# A minibinder against a Eubacteriales dTTP/UTP pyrophosphatase

The starting design was a 73-residue minibinder that rested two helices against a dTTP/UTP pyrophosphatase from Eubacteriales, possibly a single domain of the enzyme. All structures and outcomes below were computed, and none was measured.

Target sequence: MLVLASSSPRRRELLTQWGYLFNLVGGNVSETVPQGLAPEEAVMEIAGRKALKGWENWRRQTGSSSDVVLGADTLVVFNGTMLGKPLNEKDAWNMLSALSGKTHQVMTGIALVDAITMAEEEKGYLTWVEVTTVVFKEISGREIEDYISTGEPMDKAAGYGIQGKAEMFVDHIVGSLTNVIGLPRELLEQKLQDRGILPG

Starting binder: QRYNFTEEESRERWKLLMAARAILERVGDLEEAAREIRERVRREYPGELDDPRFQAILEWVFEMLRGYEYPFQ

Modelled complex:
């Protein structure tokens, strides 16, 4: 049985749309970026922490150890720097201005915890990372101001969500779109299949 | 990756995805939108319909539209 250790509505929606049956569990951990790690390593470690916390919580709630717990985390990287949520509207403007006409990466780490990983892996989990390249158009100051006025930037890494009004900022992407949304479909489906978890 | 699109193909697939999403949002029904998208593609890309890479792009676009259907409710 699949258990999702994520509070993200988008991740729940993606798994549902793909036909998975799953339960939810809390996986709240510090999402502070670990010092000295490359962004790929950081996002995998945070995903692993969430999955492990979710595993512990699920066992406490249900007594079950036969389930597979999924954790995930997503980072935006521009010029080697991780971009978090804007502190305020000026910060959102600065982030979007910096991204205008430029390329950045969106990285999603996924982690699985089950009885096998707890027995066999030193950290108790397996992790993977998917990277999608996002290319922005040149964006006018007026377009940035209009977007910020919607309120959409303030709870999103790098000040934008690709499924919202910021679609117009995107020239194209290279790689997985669902990775940018919150879960890399092909990668995740393969790793779940390796654990005997299929849609339906 | 199943599709493994080049950068040029990725520009085309995004352009087509945005046009397709605009049609779906206006129409509100996936089957009706799909008919309109195919009609537009036949009209605007007649020389590319036999190109297997263009068909892969179009297939990807429809796959993405099906994955977005629930968020538009």
């Amino acid at each position: 049985m699949l258990v999702l250790a994520s509070s993200s509505p988008r991740r729940r929606e993606l798994l549902t749309q793909w036909g998975y049956l799953f339960n939810l569990v809390g996986g709240n951990v510090s999402e502070t970026v670990p010092q000295g790690l490359a962004p790929e390593e950081a996002v995998m470690e945070i995903a692993g922490r969430k999955a492990l916390k979710g595993w512990e919580n699920w066992r406490r709630q249900t007594g079950s150890s036969s389930d597979v717990v999924l954790g995930a985390d997503t980072l935006v990287v521009f010029n080697g720097t991780m971009l978090g949520k804007p502190l305020n509207e000026k910060d959102a403007w600065n982030m979007l201005s910096a991204l205008s006409g430029k390329t950045h990466q969106v990285m999603t780490g996924i982690a699985l915890v089950d009885a096998i990983t707890m027995a066999e892996e030193e950290k108790g989990y397996l992790t993977w990372v998917e990277v999608t390249t996002v290319v922005f158009k040149e964006i006018s100051g007026r377009e940035i101001e209009d977007y910020i006025s919607t309120g959409e930037p303030m709870d999103k890494a790098a000040g934008y969500g690709i499924q919202g009004k910021a679609e117009m900022f995107v020239d194209h992407i290279v790689g997985s779109l669902t990775n940018v949304i919150g879960l890399p479909r092909e990668l995740l489906e393969q790793k779940l299949q390796d654990r005997g978890i299929l849609p339906g | 990756q199943r599709y493994n699109f080049t950068e040029e193909e990725s520009r085309e697939r995004w352009k087509l995805l945005m046009a397709a999403r605009a049609i779906l949002e206006r129409v509100g029904d996936l089957e009706e939108a799909a008919r309109e998208i195919r009609e537009r593609v036949r009209r605007e890309y007649p020389g590319e319909l036999d190109d297997p890479r263009f068909q892969a792009i179009l297939e990807w676009v429809f796959e993405m539209l099906r994955g977005y259907e629930y968020p538009f409710q």

Binder helix 1 lay along the target strand D171–V174 and reached target E167. Helix 3 met target Q17, Q163, L177, I181 and R185, while the binder's N-terminal loop touched target E186. Each round mutated the baseline, meaning the best design up to that point.

## Round 1: S10V

Binder S10, in helix 1, hydrogen-bonded to the backbone of target I173. Replacing it with valine was predicted to weaken binding sharply. No reliable binding mode emerged, probably because valine has no hydroxyl to offer the strand and adds branched bulk beside it.

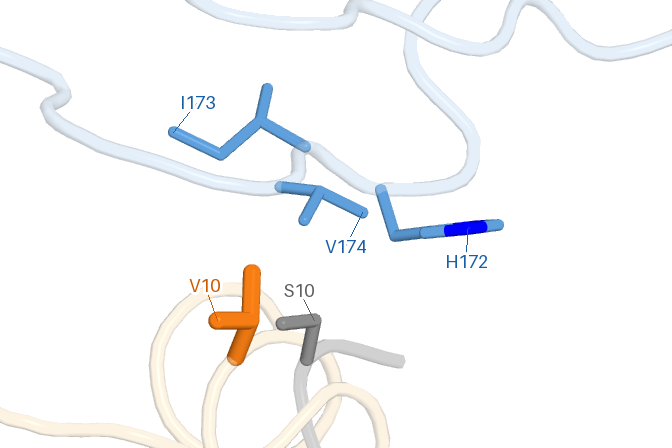
S10V beside target H172, I173 and V174, with the old side chain gray, the new one orange and target residues blue. Only one of the repeated predictions is pictured each time, with dashes for its possible hydrogen bonds; the discussion ignores those that don't recur across predictions.

## Round 2: R2K + W14F

The backbone of binder R2 hydrogen-bonded to target E186. Binder W14 nestled against target I162, V170–I173 and L177 and hydrogen-bonded to the V170 backbone. The pair ranked far worse, and its placement was uncertain. Phenylalanine is smaller and lacks the indole NH, making it the likelier cause, though the mutations were not separated.

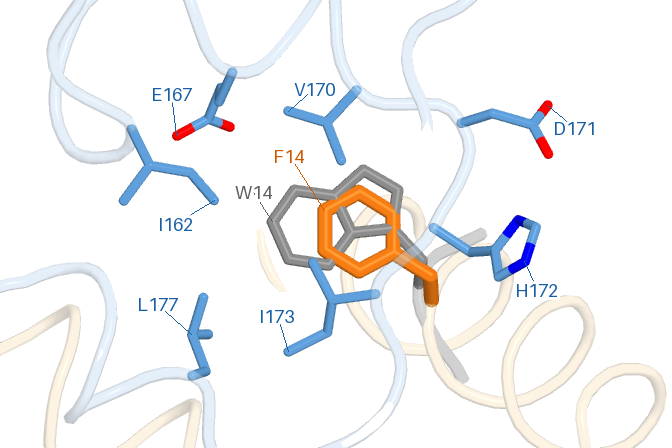
W14F among target I162, E167, V170–I173 and L177.

## Round 3: W14Y + R21N

Binder W14 was mutated along with R21, which formed a salt bridge with target E167. This variant underperformed badly in silico and had no dependable pose. Tyrosine's hydroxyl may be misplaced to stand in for the indole NH, and neutral asparagine cannot form a salt bridge. Either could have mattered.

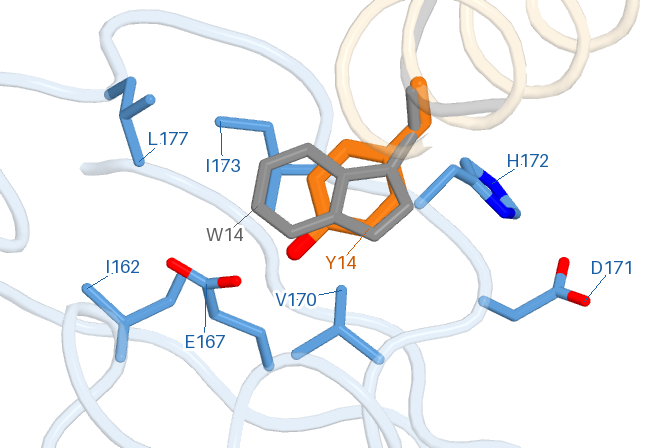
W14Y laid onto the baseline pose, among target I162, E167, V170–I173 and L177.

## Round 4: S10A + M18F

Binder S10 bonded to the target I173 backbone, and binder M18 leaned on target E167. The double mutant was far inferior by the score, with no convincing complex. Alanine is small but has no hydroxyl, suggesting that size alone does not suffice at position 10. The bulkier F18 may also have contributed.

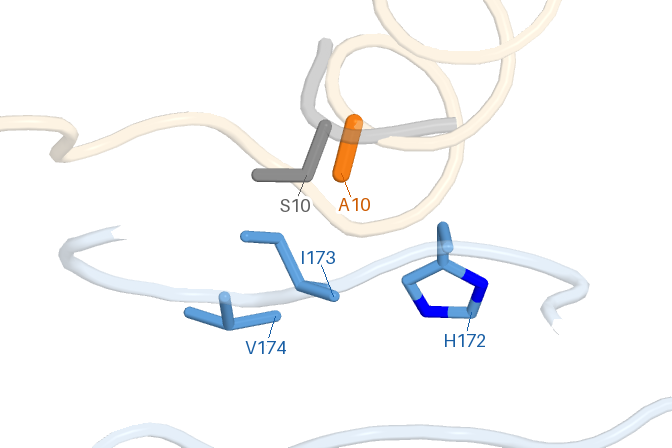
S10A beside target H172, I173 and V174.

## Round 5: E63S

Binder E63, in helix 3, formed a salt bridge with target R185. Serine here was predicted to weaken binding greatly, and the binder could not be placed reliably. Being short and neutral, serine presumably removed a charge pair that anchored this helix.

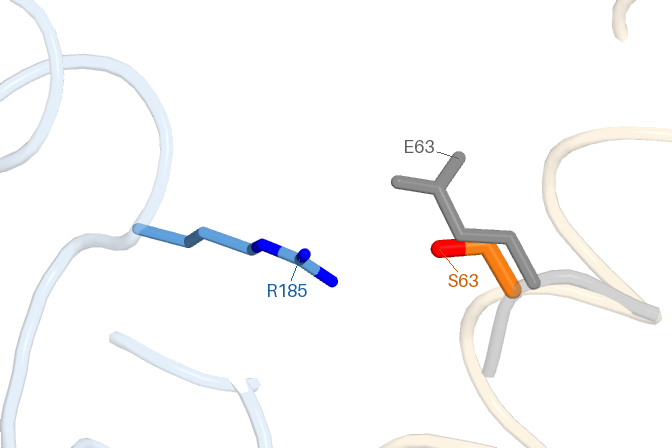
E63S opposite target R185.

## Round 6: P71M

Binder P71, at the end of helix 3, had no lasting contact with the target. The methionine variant ranked better and became the baseline. M71 lay against target E13, L14 and Q163, so its long, flexible side chain probably covered surface that proline could not reach. The gain came despite lost contacts from binder R11 to target D171, binder R13 to target I173 and binder Y68 to target Q163.

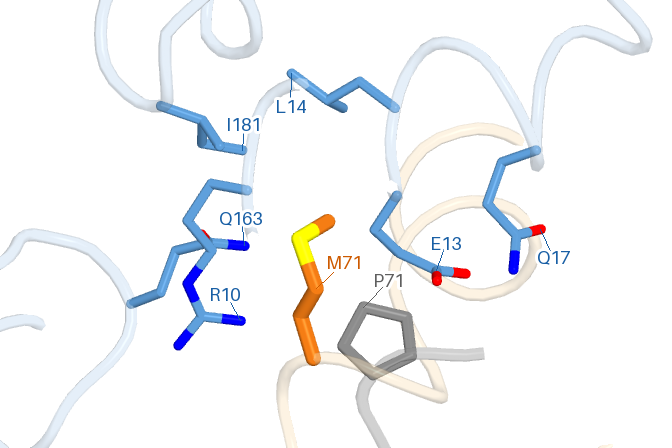
P71M near target R10, E13, L14, Q17, Q163 and I181.

## Round 7: R21K + E69A

Binder R21 both touched and ion-paired with target E167, whereas binder E69 had no regular partner on the target. Together the mutations outperformed the baseline in silico, and both were kept. K21 preserved the salt bridge, A69 stayed clear of the target, and binder R11 regained its bridge to target D171. These contacts did not reveal which mutation helped.

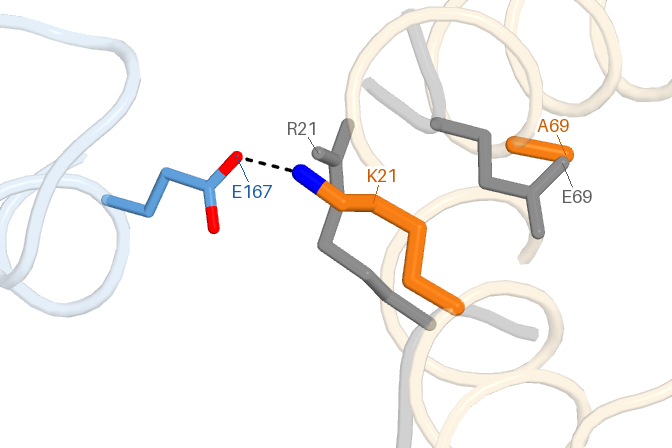
R21K + E69A, with target E167.

## Round 8: Q1S + Y70F

The backbone of binder Q1 hydrogen-bonded to target E186, and binder Y70 rested on target Q17. The pair was predicted to strengthen binding and was carried forward. S1 only grazed E186 and the binder's R11 bridge lapsed again, but F70 touched both target T16 and Q17. Without its hydroxyl, the ring may have settled better onto that helix, although neither mutation was tested alone.

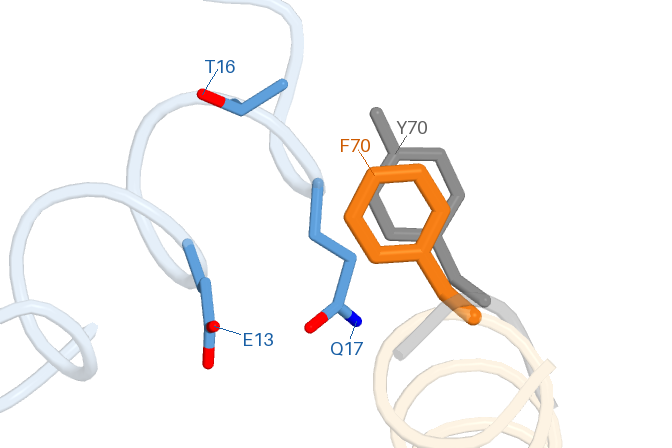
Y70F against target E13, T16 and Q17.

## Round 9: R13K + F72H

Binder R13 hydrogen-bonded to the backbone of target I173 and G175, while binder F72 made no persistent target contact. The result ranked far worse. Neither new residue engaged the target, and binder R2, E7 and S10 lost their hydrogen bonds. Binder E63 also came near the like-charged target E186. Lysine keeps the charge but probably cannot reproduce arginine's forked hydrogen bonding, though H72 may share responsibility.

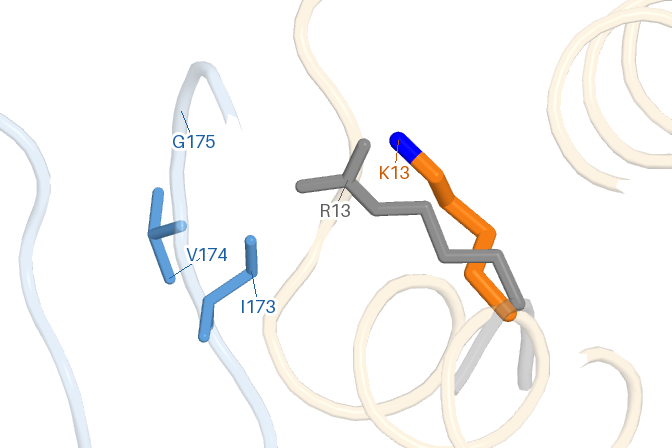
R13K beside target I173, V174 and G175.

## Round 10: E12V + E59D

Neither binder E12 nor E59 touched the target consistently. The variant ranked about level with the baseline, which was retained. V12 and D59 likewise stayed out of the interface, which probably explained the tolerance.

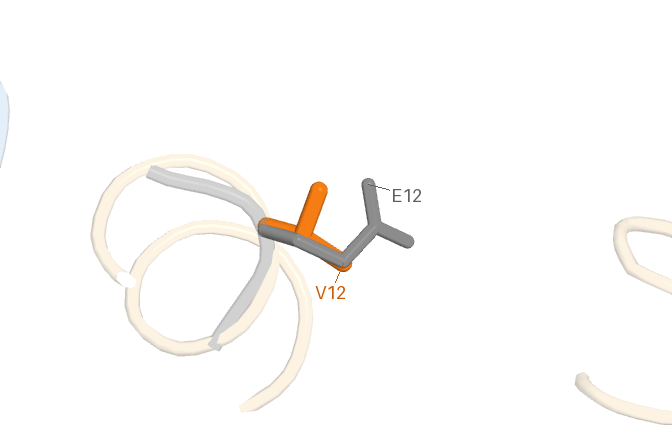
E12V, with no target residue close enough to draw.

## Round 11: R2Q + E7G

Binder R2 held target E186 through its backbone, and binder E7 hydrogen-bonded to target H172 while lying against H172 and V174. This combination was inferior by the score. Q2 still bonded to E186 and rested against it, but G7 scarcely reached H172, and binder E63 sat close to the similarly negative E186. Glycine's missing side chain and poor helix propensity offered a plausible explanation, though its effect was not isolated.

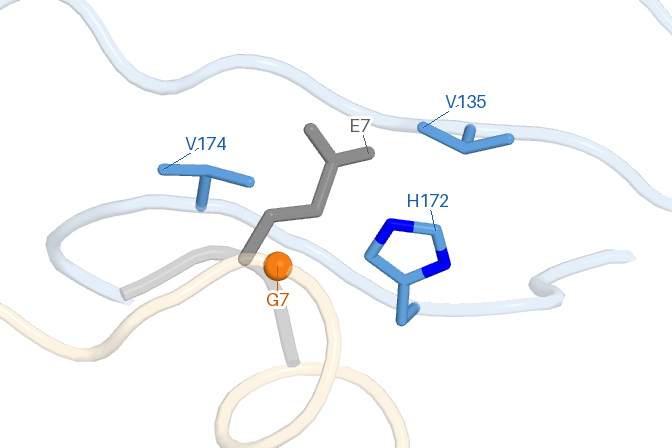
E7G near target V135, H172 and V174.

## Round 12: R13A + W14A

Binder R13 bonded to the target backbone at I173 and G175, and its neighbor W14 covered the patch around target V170. Predicted binding fell steeply with the two alanines, and no trustworthy pose remained. Methyl groups presumably could replace neither the hydrogen bonds nor the broad ring surface.

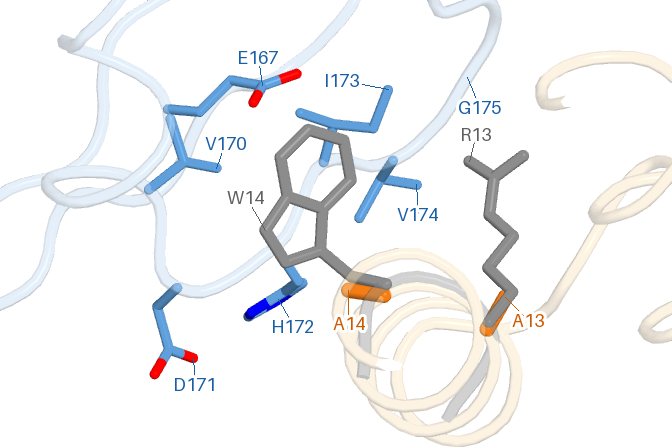
R13A + W14A laid onto the baseline pose, beside target E167 and V170–G175.

## Round 13: R13I

Binder R13, the partner of the target I173 and G175 backbone, was now mutated alone. Isoleucine underperformed by a wide margin in silico and found no stable contact. Binder W14 and W60 left target L177, and binder M64 left target T178. The restored R11 bridge and contacts from binder Y68 to target Q163 and E167 did not compensate. Arginine's hydrogen bonds apparently helped hold both helices in position.

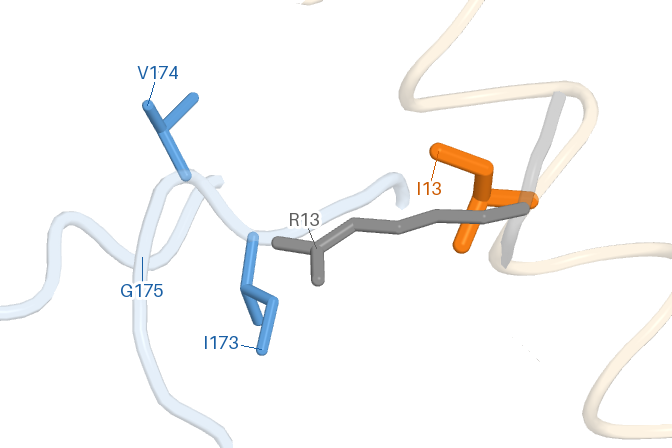
R13I beside target I173, V174 and G175.

## Round 14: W14E

Binder W14 sat against target I162, V170–I173 and L177. Glutamate in its place ranked far worse and left the binding mode unresolved. It removed the ring and the donor to V170, and would put negative charge on a largely nonpolar patch near target E167 and D171. All the substitutions here fitted a need for the indole's shape and NH.

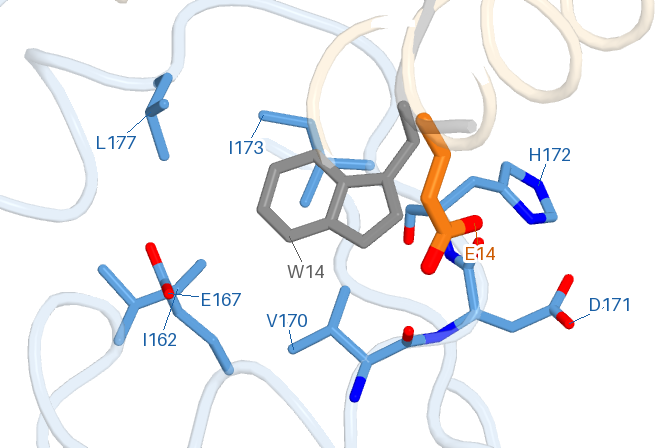
W14E laid onto the baseline pose, among target I162, E167, V170–I173 and L177.

## Round 15: E59D

Binder E59, in helix 3, had no sustained target contact. Aspartate left predicted binding essentially unchanged and was not adopted. D59 also stayed off the target, so shortening the side chain while keeping its charge apparently mattered little.

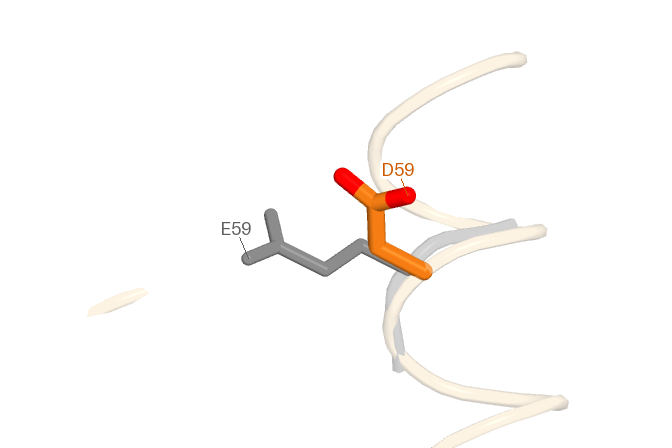
E59D, with no target residue near enough to show.

## Round 16: E7M + S10G

Binder E7 bonded to target H172 and touched V174, while binder S10 bonded to the target I173 backbone. The variant was markedly inferior by the score and gave no credible pose. Both side-chain hydrogen bonds were removed at once, and glycine may also have loosened helix 1. Like the other position 10 variants, it lacked the hydroxyl.

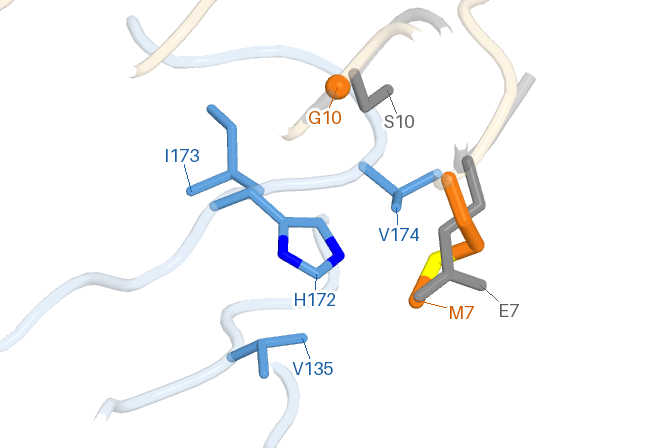
E7M + S10G along target V135, H172, I173 and V174.

## Round 17: W60R

Binder W60, in helix 3, lay against target L177. Arginine was predicted to weaken binding substantially. R60 formed a salt bridge with target E186 and the binder's R11 bridge returned, but binder R2 and S10 lost their hydrogen bonds and M64 left target T178. Binder E63 also ended up near the like-charged E186. Trading nonpolar cover for a charge pair seemed to have shifted the interface unfavorably.

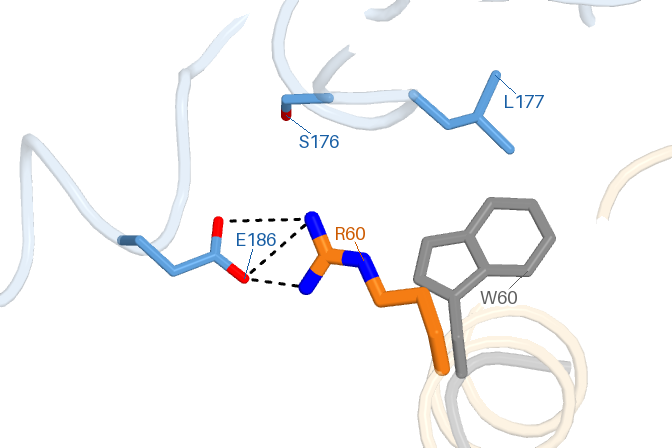
W60R near target S176, L177 and E186.

## The final design

The best design was the round 8 baseline, carrying Q1S + R21K + E69A + Y70F + P71M. It ranked far better than the start, and its interface was predicted with confidence.

Final binder: SRYNFTEEESRERWKLLMAAKAILERVGDLEEAAREIRERVRREYPGELDDPRFQAILEWVFEMLRGYAFMFQ

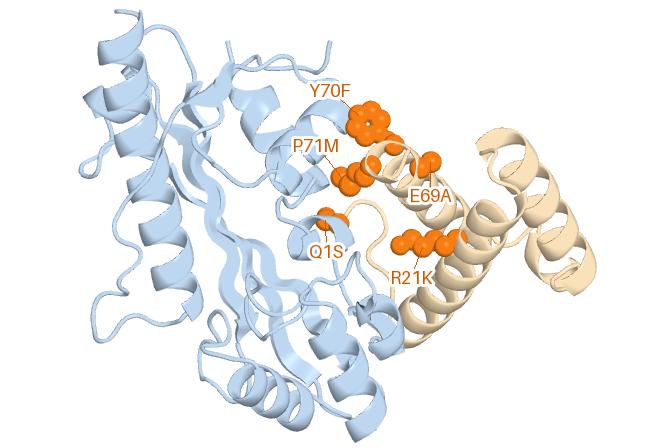
The final complex, with the target pale blue, the binder pale orange and side chains that differ from the start as orange spheres.

## What the target wants

The predictions favored a helix that satisfies the target backbone from V170 to G175, using serine at binder position 10, arginine at 13 and tryptophan at 14. Binder E7 supported these by bonding to target H172. On helix 3, the favored residues were tryptophan at 60 over target L177 and glutamate at 63 facing target R185.

The improved variants kept a positive residue at binder 21, opposite target E167, and placed M71 and F70 against the target helix spanning E13 to Q17. Only methionine's benefit was isolated. Binder positions 12 and 59 tolerated the changes tried, and the binder's R11 bridge to target D171 did not track the ranking.

The predictions argued against removing the side chains that bond to the target backbone, neutralizing binder 63, or exchanging either interface tryptophan for a charged residue, even one that gains a salt bridge.